A tryptophan in a surface loop is the landmark of this site, with charged side chains of both signs spread over the surrounding helices and loops. The target is a DUF5069 domain-containing protein from a Chloroflexota bacterium, and the binder is an 88-residue helical minibinder. All structures and binding outcomes here are computed, not measured.

Target sequence: MLRSCCILSPRCAMDLTKDVPRSPYEKLGSINFLPRSIDKARAELAGTLGDYVWRIGRTERLLDFLGIEQDEFIEAIRIHKTDQAVWAWIKQRMTPRSSDEIDAHNKLQATDEPKAGSTWDWPSFRGFLEDCGHGHRDDIRRHFDRLDLDEGREVPQGGRTDW

Starting binder: NSGNASMTPRMFERFLKMLKRMLEKSPDLSAGQKEELYEKFVEYMGEIFVYLGKNITRSDIKHFFEKYPEFSVEADKVLELFENALDQ

Co-folded model of the target and the binder:
């Protein structure tokens, strides 16, 4: 709640040495994770990214879906000072996507979970939760919920379902 | 070009726990080799933090496996794990 911002106001430079980015579940233009990636880009431009990174991982997958390159994205964030202005630019620039394609992308990302045989396997996932004080949450299986718990947001029993 | 990502000492601590768990399951190394890899990796990266005063990059991991090619069978997994630890 305290992290919620009115979408009509400018998004100030984000200091990720003192705060956390928006939840991976949050959406802009109906696309989840995009607010989080914007927070990280603003923090990079301000030199306050802290322990976060944005050029690899889930932001990279998001930008691949949008058909927007990393340097292009960060420049757009430098120029466009509000979420509304950023979204207006993205909407015009992105690879055209149907609502079904956006929904499928959102579902794929929001339901992402550890895979046996990969380096992000179930023991690593459980170890992460234990390390951040949430090892008792045997009901959590998804990476977005892992990030919310690590960052101090509440996660309902079984994880969020409104993605 | 995603080569600029770097790992702080605090993130490295998380990474080391993940690395230890991954090595415990490795079919490619003996128990002694797993211990040796872990100890040399911690020492190598610790020197980068302490003596070079910089965060760990993907290139530093590649250089570790160039120095200790007997562990190269794990290199791709360790690089993937580096990216997983930064997945925030």
């Amino acid at each position: 709640m305290l992290r919620s911002c009115c979408i009509l106001s400018p998004r100030c430079a984000m200091d990720l040495t003192k705060d956390v980015p928006r939840s991976p579940y949050e959406k802009l233009g109906s696309i989840n994770f995009l607010p989080r990636s914007i927070d990280k880009a603003r923090a990079e431009l301000a030199g306050t990214l802290g322990d976060y990174v944005w050029r690899i991982g889930r932001t990279e997958r998001l930008l691949d879906f949008l058909g927007i390159e990393q340097d292009e994205f960060i420049e757009a964030i430098r120029i466009h000072k509000t979420d509304q202005a950023v979204w207006a630019w993205i909407k015009q620039r992105m690879t055209p996507r149907s609502s079904d394609e956006i929904d499928a992308h959102n579902k794929l990302q929001a339901t992402d979970e550890p895979k046996a045989g990969s380096t992000w396997d179930w023991p690593s996932f459980r170890g992460f939760l234990e390390d951040c004080g949430h090892g008792h949450r045997d009901d959590i299986r998804r990476h977005f919920d892992r990030l919310d718990l690590d960052e101090g947001r509440e996660v309902p029993q079984g994880g969020r379902t409104d993605w | 070009n995603s080569g600029n990502a770097s790992m702080t000492p605090r993130m490295f601590e998380r990474f080391l726990k993940m690395l230890k768990r991954m090595l415990e399951k490795s079919p490619d190394l003996s128990a002694g080799q797993k211990e040796e890899l872990y100890e040399k990796f911690v020492e190598y990266m610790g020197e980068i933090f302490v003596y070079l005063g910089k965060n760990i990059t993907r290139s530093d991991i590649k250089h570790f496996f160039e120095k200790y090619p007997e562990f190269s069978v794990e290199a791709d997994k360790v690089l993937e794990l580096f990216e997983n630890a930064l997945d925030q």

The binder presents helices 1 and 4 and its terminal loops to the target. Each design is made from, and compared with, the best so far, the incumbent.

## Design 1: Helix 4

Predicted affinity for the Asn84Asp variant goes down. The binder's Asn84 hydrogen-bonds to the target's Thr119 and rests against Trp120, the landmark tryptophan. With aspartate, the binder cannot be placed reliably. The shape is similar, so the likely problem is exchanging a neutral hydrogen-bond donor for a charge beside the indole ring.

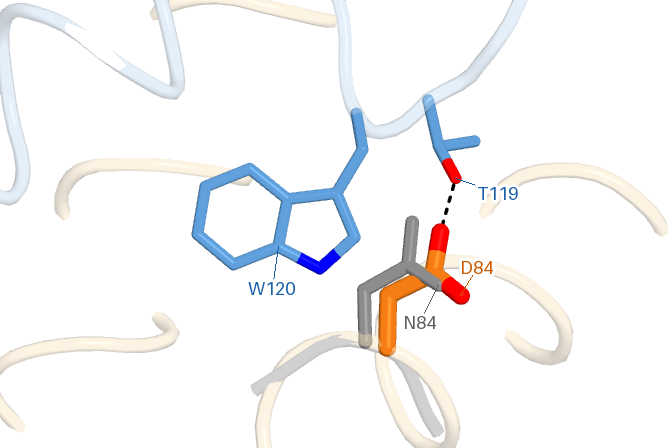
Asn84Asp beside the target's Thr119 and Trp120, with the old side chain gray, the new one orange and target residues blue. Throughout, dashed lines are the polar contacts of just the one model drawn; the text counts only contacts that most of the models share.

## Design 2: Helix 1

Arg14Leu makes predicted binding weaker. The binder's Arg14 lies against the target's Phe128 and forms a salt bridge with Asp150, while the leucine variant has no dependable pose. Leucine could suit an aromatic neighbor, but it cannot pair with a carboxylate, which probably accounts for the loss.

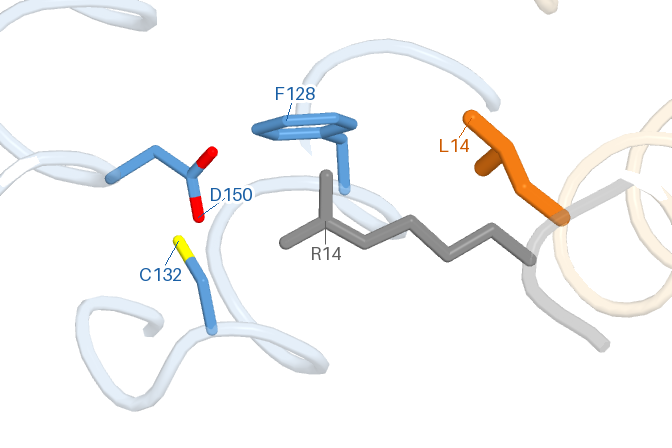
Arg14Leu with the target's Phe128, Cys132 and Asp150.

## Design 3: Helices 1 and 4

On this prediction, Lys17Pro with Asn84Asp would make binding much weaker. The binder's Lys17 normally leans on the target's Asp131, and Asn84 on Thr119 and Trp120, but this variant's placement is uncertain. Since Asn84Asp alone costs less, the proline seems to add damage, plausibly by disrupting helix 1.

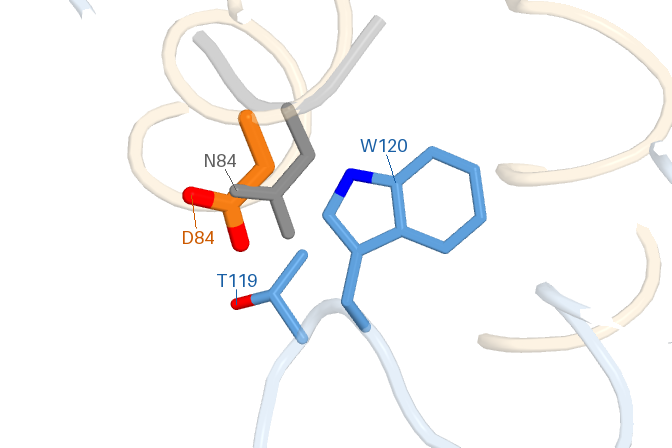
Asn84Asp near the target's Thr119 and Trp120.

## Design 4: The C-terminus

Predicted affinity for the Gln88Glu variant goes down sharply. The binder's final residue hydrogen-bonds through its backbone to the target's Arg36 and Lys40, and sits against Tyr52. With glutamate, no convincing pose emerges. Those basic neighbors might seem to invite an acid, but they engage the backbone, and the side chain may instead be repelled by the target's nearby Asp150.

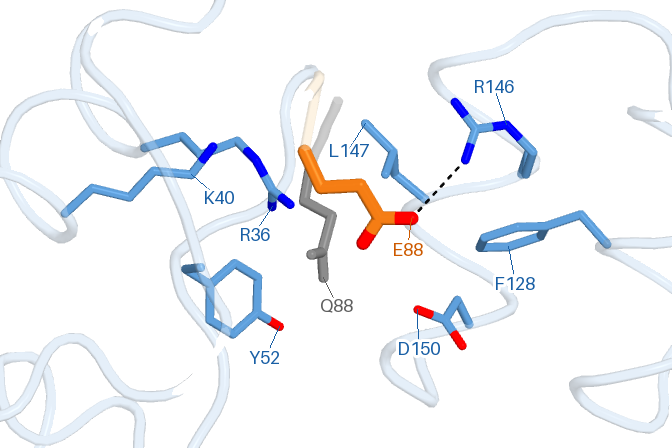
Gln88Glu among the target's Arg36, Lys40, Tyr52 and Asp150.

## Design 5: Both ends

Gly3Glu with Gln88Arg makes predicted binding stronger. The binder's Arg88 keeps the backbone bond to the target's Lys40, though not to Arg36. It also adds a hydrogen bond to the Tyr52 it lies against and a salt bridge to Asp150. Position 3 has no persistent contact before or after, although the binder's Asn1 gains a backbone hydrogen bond to the target's Gln70.

Arginine's length and charge offer the readier explanation, but the changes are not separated. Both go forward in the new incumbent.

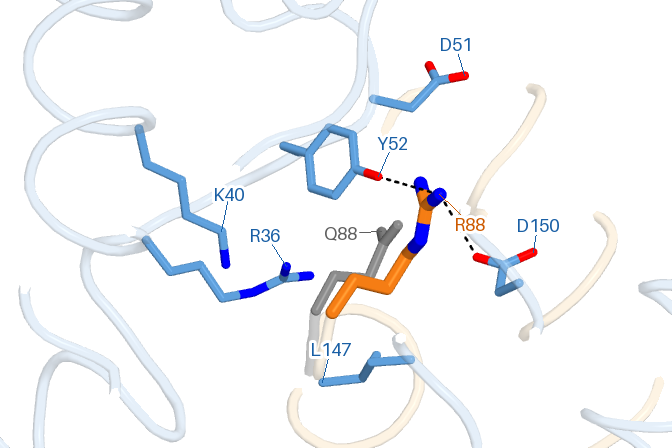
Gln88Arg with the target's Arg36, Lys40, Tyr52 and Asp150.

## Design 6: The C-terminal loop

On this prediction, Asp87Glu would make binding much weaker. The binder's Asp87 forms salt bridges with the target's Arg58 and Arg146, and hydrogen-bonds to Trp120 and, through its backbone, to Arg146. Glutamate holds on to Arg58 alone, and the binder's Asn1 loses Gln70. With the charge unchanged, I infer that the extra methylene puts the carboxylate out of position.

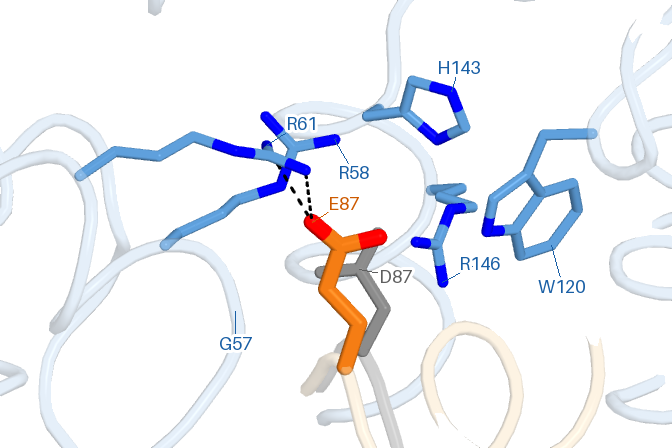
Asp87Glu with the target's Arg58, Arg61, Trp120 and Arg146.

## Design 7: Position 84

Predicted affinity for the Asn84Gly variant goes down. Asparagine's packing against the target's Trp120 gives way to a backbone hydrogen bond, and the binder's Asp87 loses its own bond to that tryptophan. Glycine also tends to loosen helices. Taken with the aspartate result, this suggests that the position needs a side chain, preferably a neutral one.

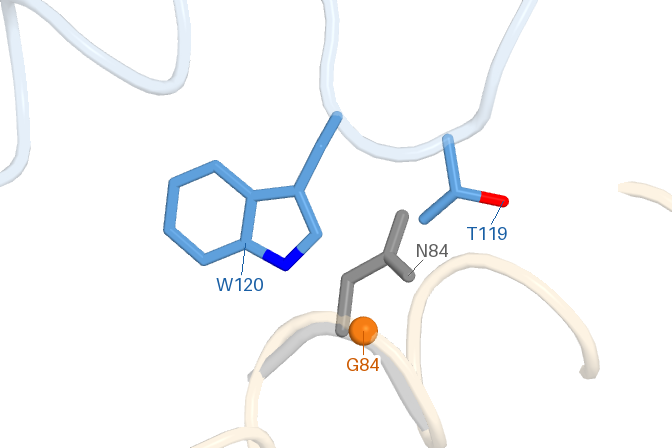
Asn84Gly next to the target's Thr119 and Trp120.

## Design 8: The N-terminal loop

Asn4Gly makes predicted binding stronger. Neither residue holds a lasting contact with the target, and the differences appear elsewhere. The binder's Arg21 gains a hydrogen bond to the backbone of the target's Gly127. Its Asp87 leaves the target's Trp120 and Arg146, settling against Gly57 and bonding to the Arg58 backbone.

Glycine may let the loop relax, but the contacts do not show why that helps. Evidently Asp87 can do without Arg146 if it is well seated elsewhere. This design becomes the incumbent.

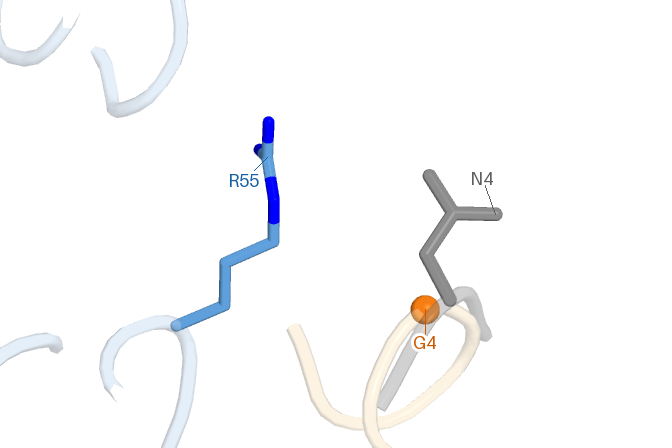
Asn4Gly near the target's Arg55.

## Design 9: Positions 8 and 88

On this prediction, Thr8Ser with Arg88Gln would make binding much weaker. The binder's Ser8 preserves the hydrogen bond to the target's Asp51 but lacks threonine's packing there. Gln88 retains its backbone bonds and still touches the target's Tyr52. However, it gives up the Asp150 salt bridge, the Leu147 contact, and hydrogen bonds to Tyr52 and the Asp51 backbone.

A new contact between the binder's Met18 and the target's Trp120 does not compensate. The result fits an important role for Arg88, though Thr8Ser may share the blame.

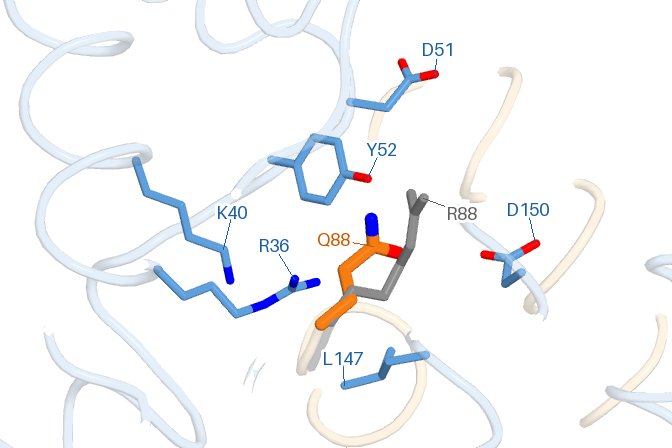
Arg88Gln with the target's Asp51, Tyr52, Leu147 and Asp150.

## Design 10: Positions 11 and 77

Predicted affinity for the variant with Met11Leu and Lys77Asn goes up. The binder's Met11 lies against the target's Asp51, whereas leucine only grazes it. Position 77 just brushes the target's Thr119 either way. The contacts do not explain the gain, and neither change can claim it alone. Both are kept in the new incumbent.

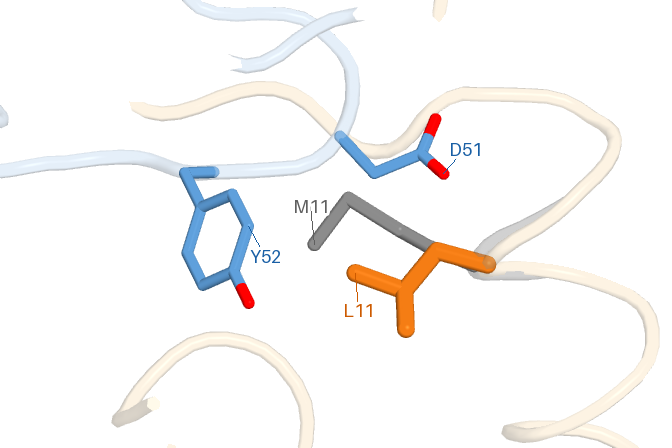
Met11Leu beside the target's Asp51 and Tyr52.

## Design 11: Positions 1 and 85

Asn1Ser with Ala85Ile makes predicted binding essentially no different. The backbone hydrogen bond from the binder's first residue moves from the target's Gln70 to Glu60. Ile85 just reaches the target's Phe128, where alanine had no regular contact. The binder's Arg14 and Met18 pick up packing on the target's Phe128 and Trp120, respectively, and its Asp87 gains a backbone bond to Arg58. These additions bring no net benefit, so the incumbent stays.

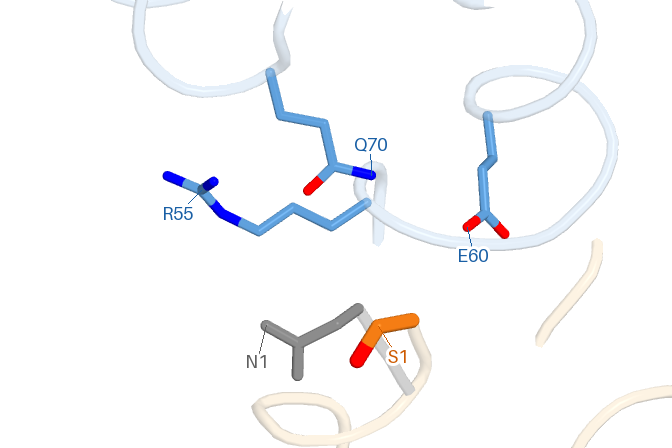
Asn1Ser with the target's Arg55, Glu60 and Gln70.

## Design 12: Positions 11 and 13

On this prediction, Leu11Val with Glu13Ser would make binding weaker. The binder's Val11 packs more fully on the target's Asp51, while position 13 stays clear of the interface. Its Ala5 gains contact with the target's Ile56, Asn1 loses Gln70, and Asp87 swings from Gly57 and the Arg58 backbone toward Trp120 and Arg146.

Both new residues favor helices less than those they replace, so a less stable helix 1 is a possible cause. Closer packing on Asp51 is clearly no guarantee of improvement.

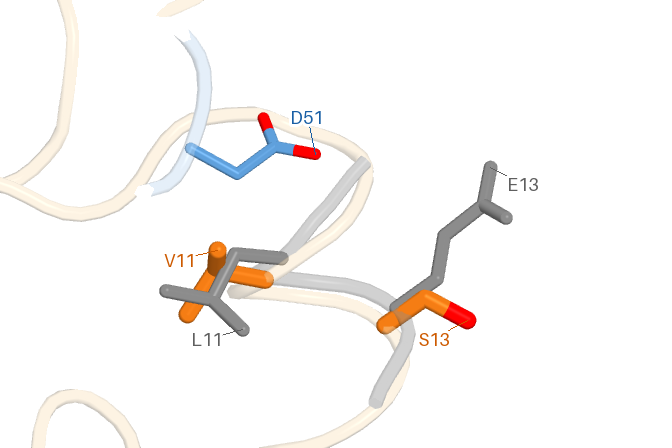
Leu11Val and Glu13Ser, with the target's Asp51.

## Design 13: Helix 3

Predicted affinity for the Glu66Lys variant stays about the same. Neither side chain engages the target, which presumably explains why a full charge reversal is tolerated. The incumbent keeps its glutamate.

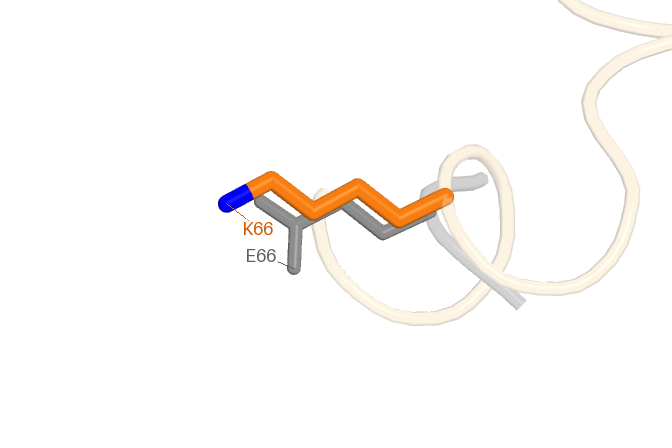
Glu66Lys, with no target residue close enough to draw.

## Design 14: Position 87

Asp87Lys makes predicted binding much weaker. The incumbent's Asp87 nestles against the target's Gly57, hydrogen-bonds to the Arg58 backbone and forms salt bridges with Arg58 and Arg61. Lysine leaves the binder without a credible pose, probably because it brings positive charge among arginines. Since glutamate also fares badly, both charge and length appear to matter.

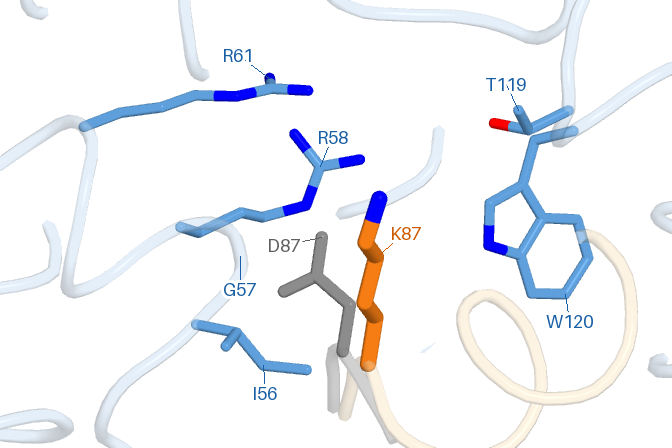
Asp87Lys with the target's Gly57, Arg58, Arg61 and Trp120.

## Design 15: The first residue

On this prediction, Asn1Ser alone would make binding no different to speak of. The binder's backbone hydrogen bond to the target's Gln70 is replaced by glancing contact with Arg55, Ile56 and Gln70. That bond therefore looks dispensable, and the incumbent stands.

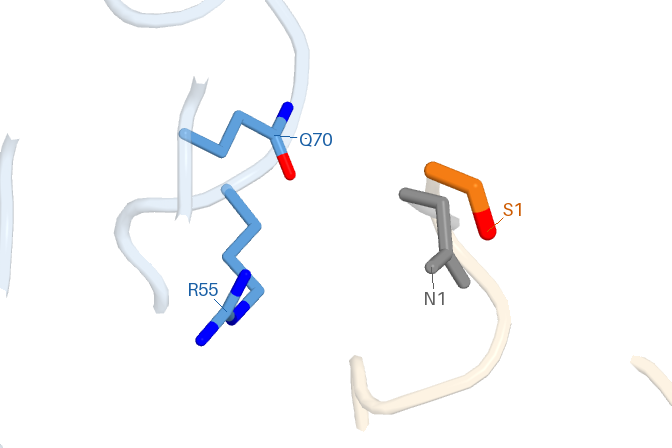
Asn1Ser near the target's Arg55 and Gln70.

## What the target wants

The best design overall is design 10, carrying Gly3Glu, Asn4Gly, Met11Leu, Lys77Asn and Gln88Arg. Its interface is modelled with confidence, and its predicted binding is much stronger than the starting binder's.

Final binder: NSEGASMTPRLFERFLKMLKRMLEKSPDLSAGQKEELYEKFVEYMGEIFVYLGKNITRSDIKHFFEKYPEFSVEADNVLELFENALDR

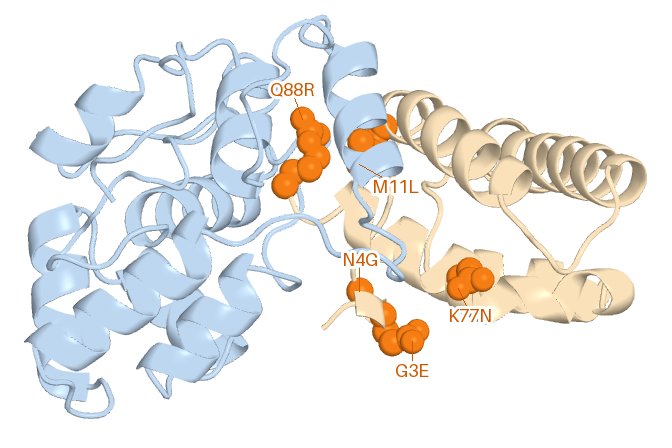
The final complex, with the target pale blue, the binder pale orange and side chains that differ from the start as orange spheres.

The predictions favor precise charge pairing at the binder's C-terminus. Position 87 wants aspartate's short acidic side chain against the target's Arg58 and Arg61. Position 88 appears to want arginine, reaching past the target's Tyr52 and Leu147 to Asp150 while its backbone holds Lys40. Nearby, position 84 prefers a neutral amide against the target's Thr119 and Trp120.

Along helix 1, the predictions favor Arg14 facing the target's Asp150. The modelled interface also pairs the binder's Arg10, Arg21 and Lys25 with the target's Asp51, Asp131 and Asp121, respectively, and sets Leu86 on the target's Val53 and Ile56, though none of these positions is varied. Glycine at binder position 4 helps, apparently indirectly, while positions 1 and 66 tolerate the changes tried.

The predictions argue against lengthening or reversing the charge of Asp87, placing an acid at 84 or 88, removing the side chain at 84, trading Arg14 for leucine, or putting proline within helix 1.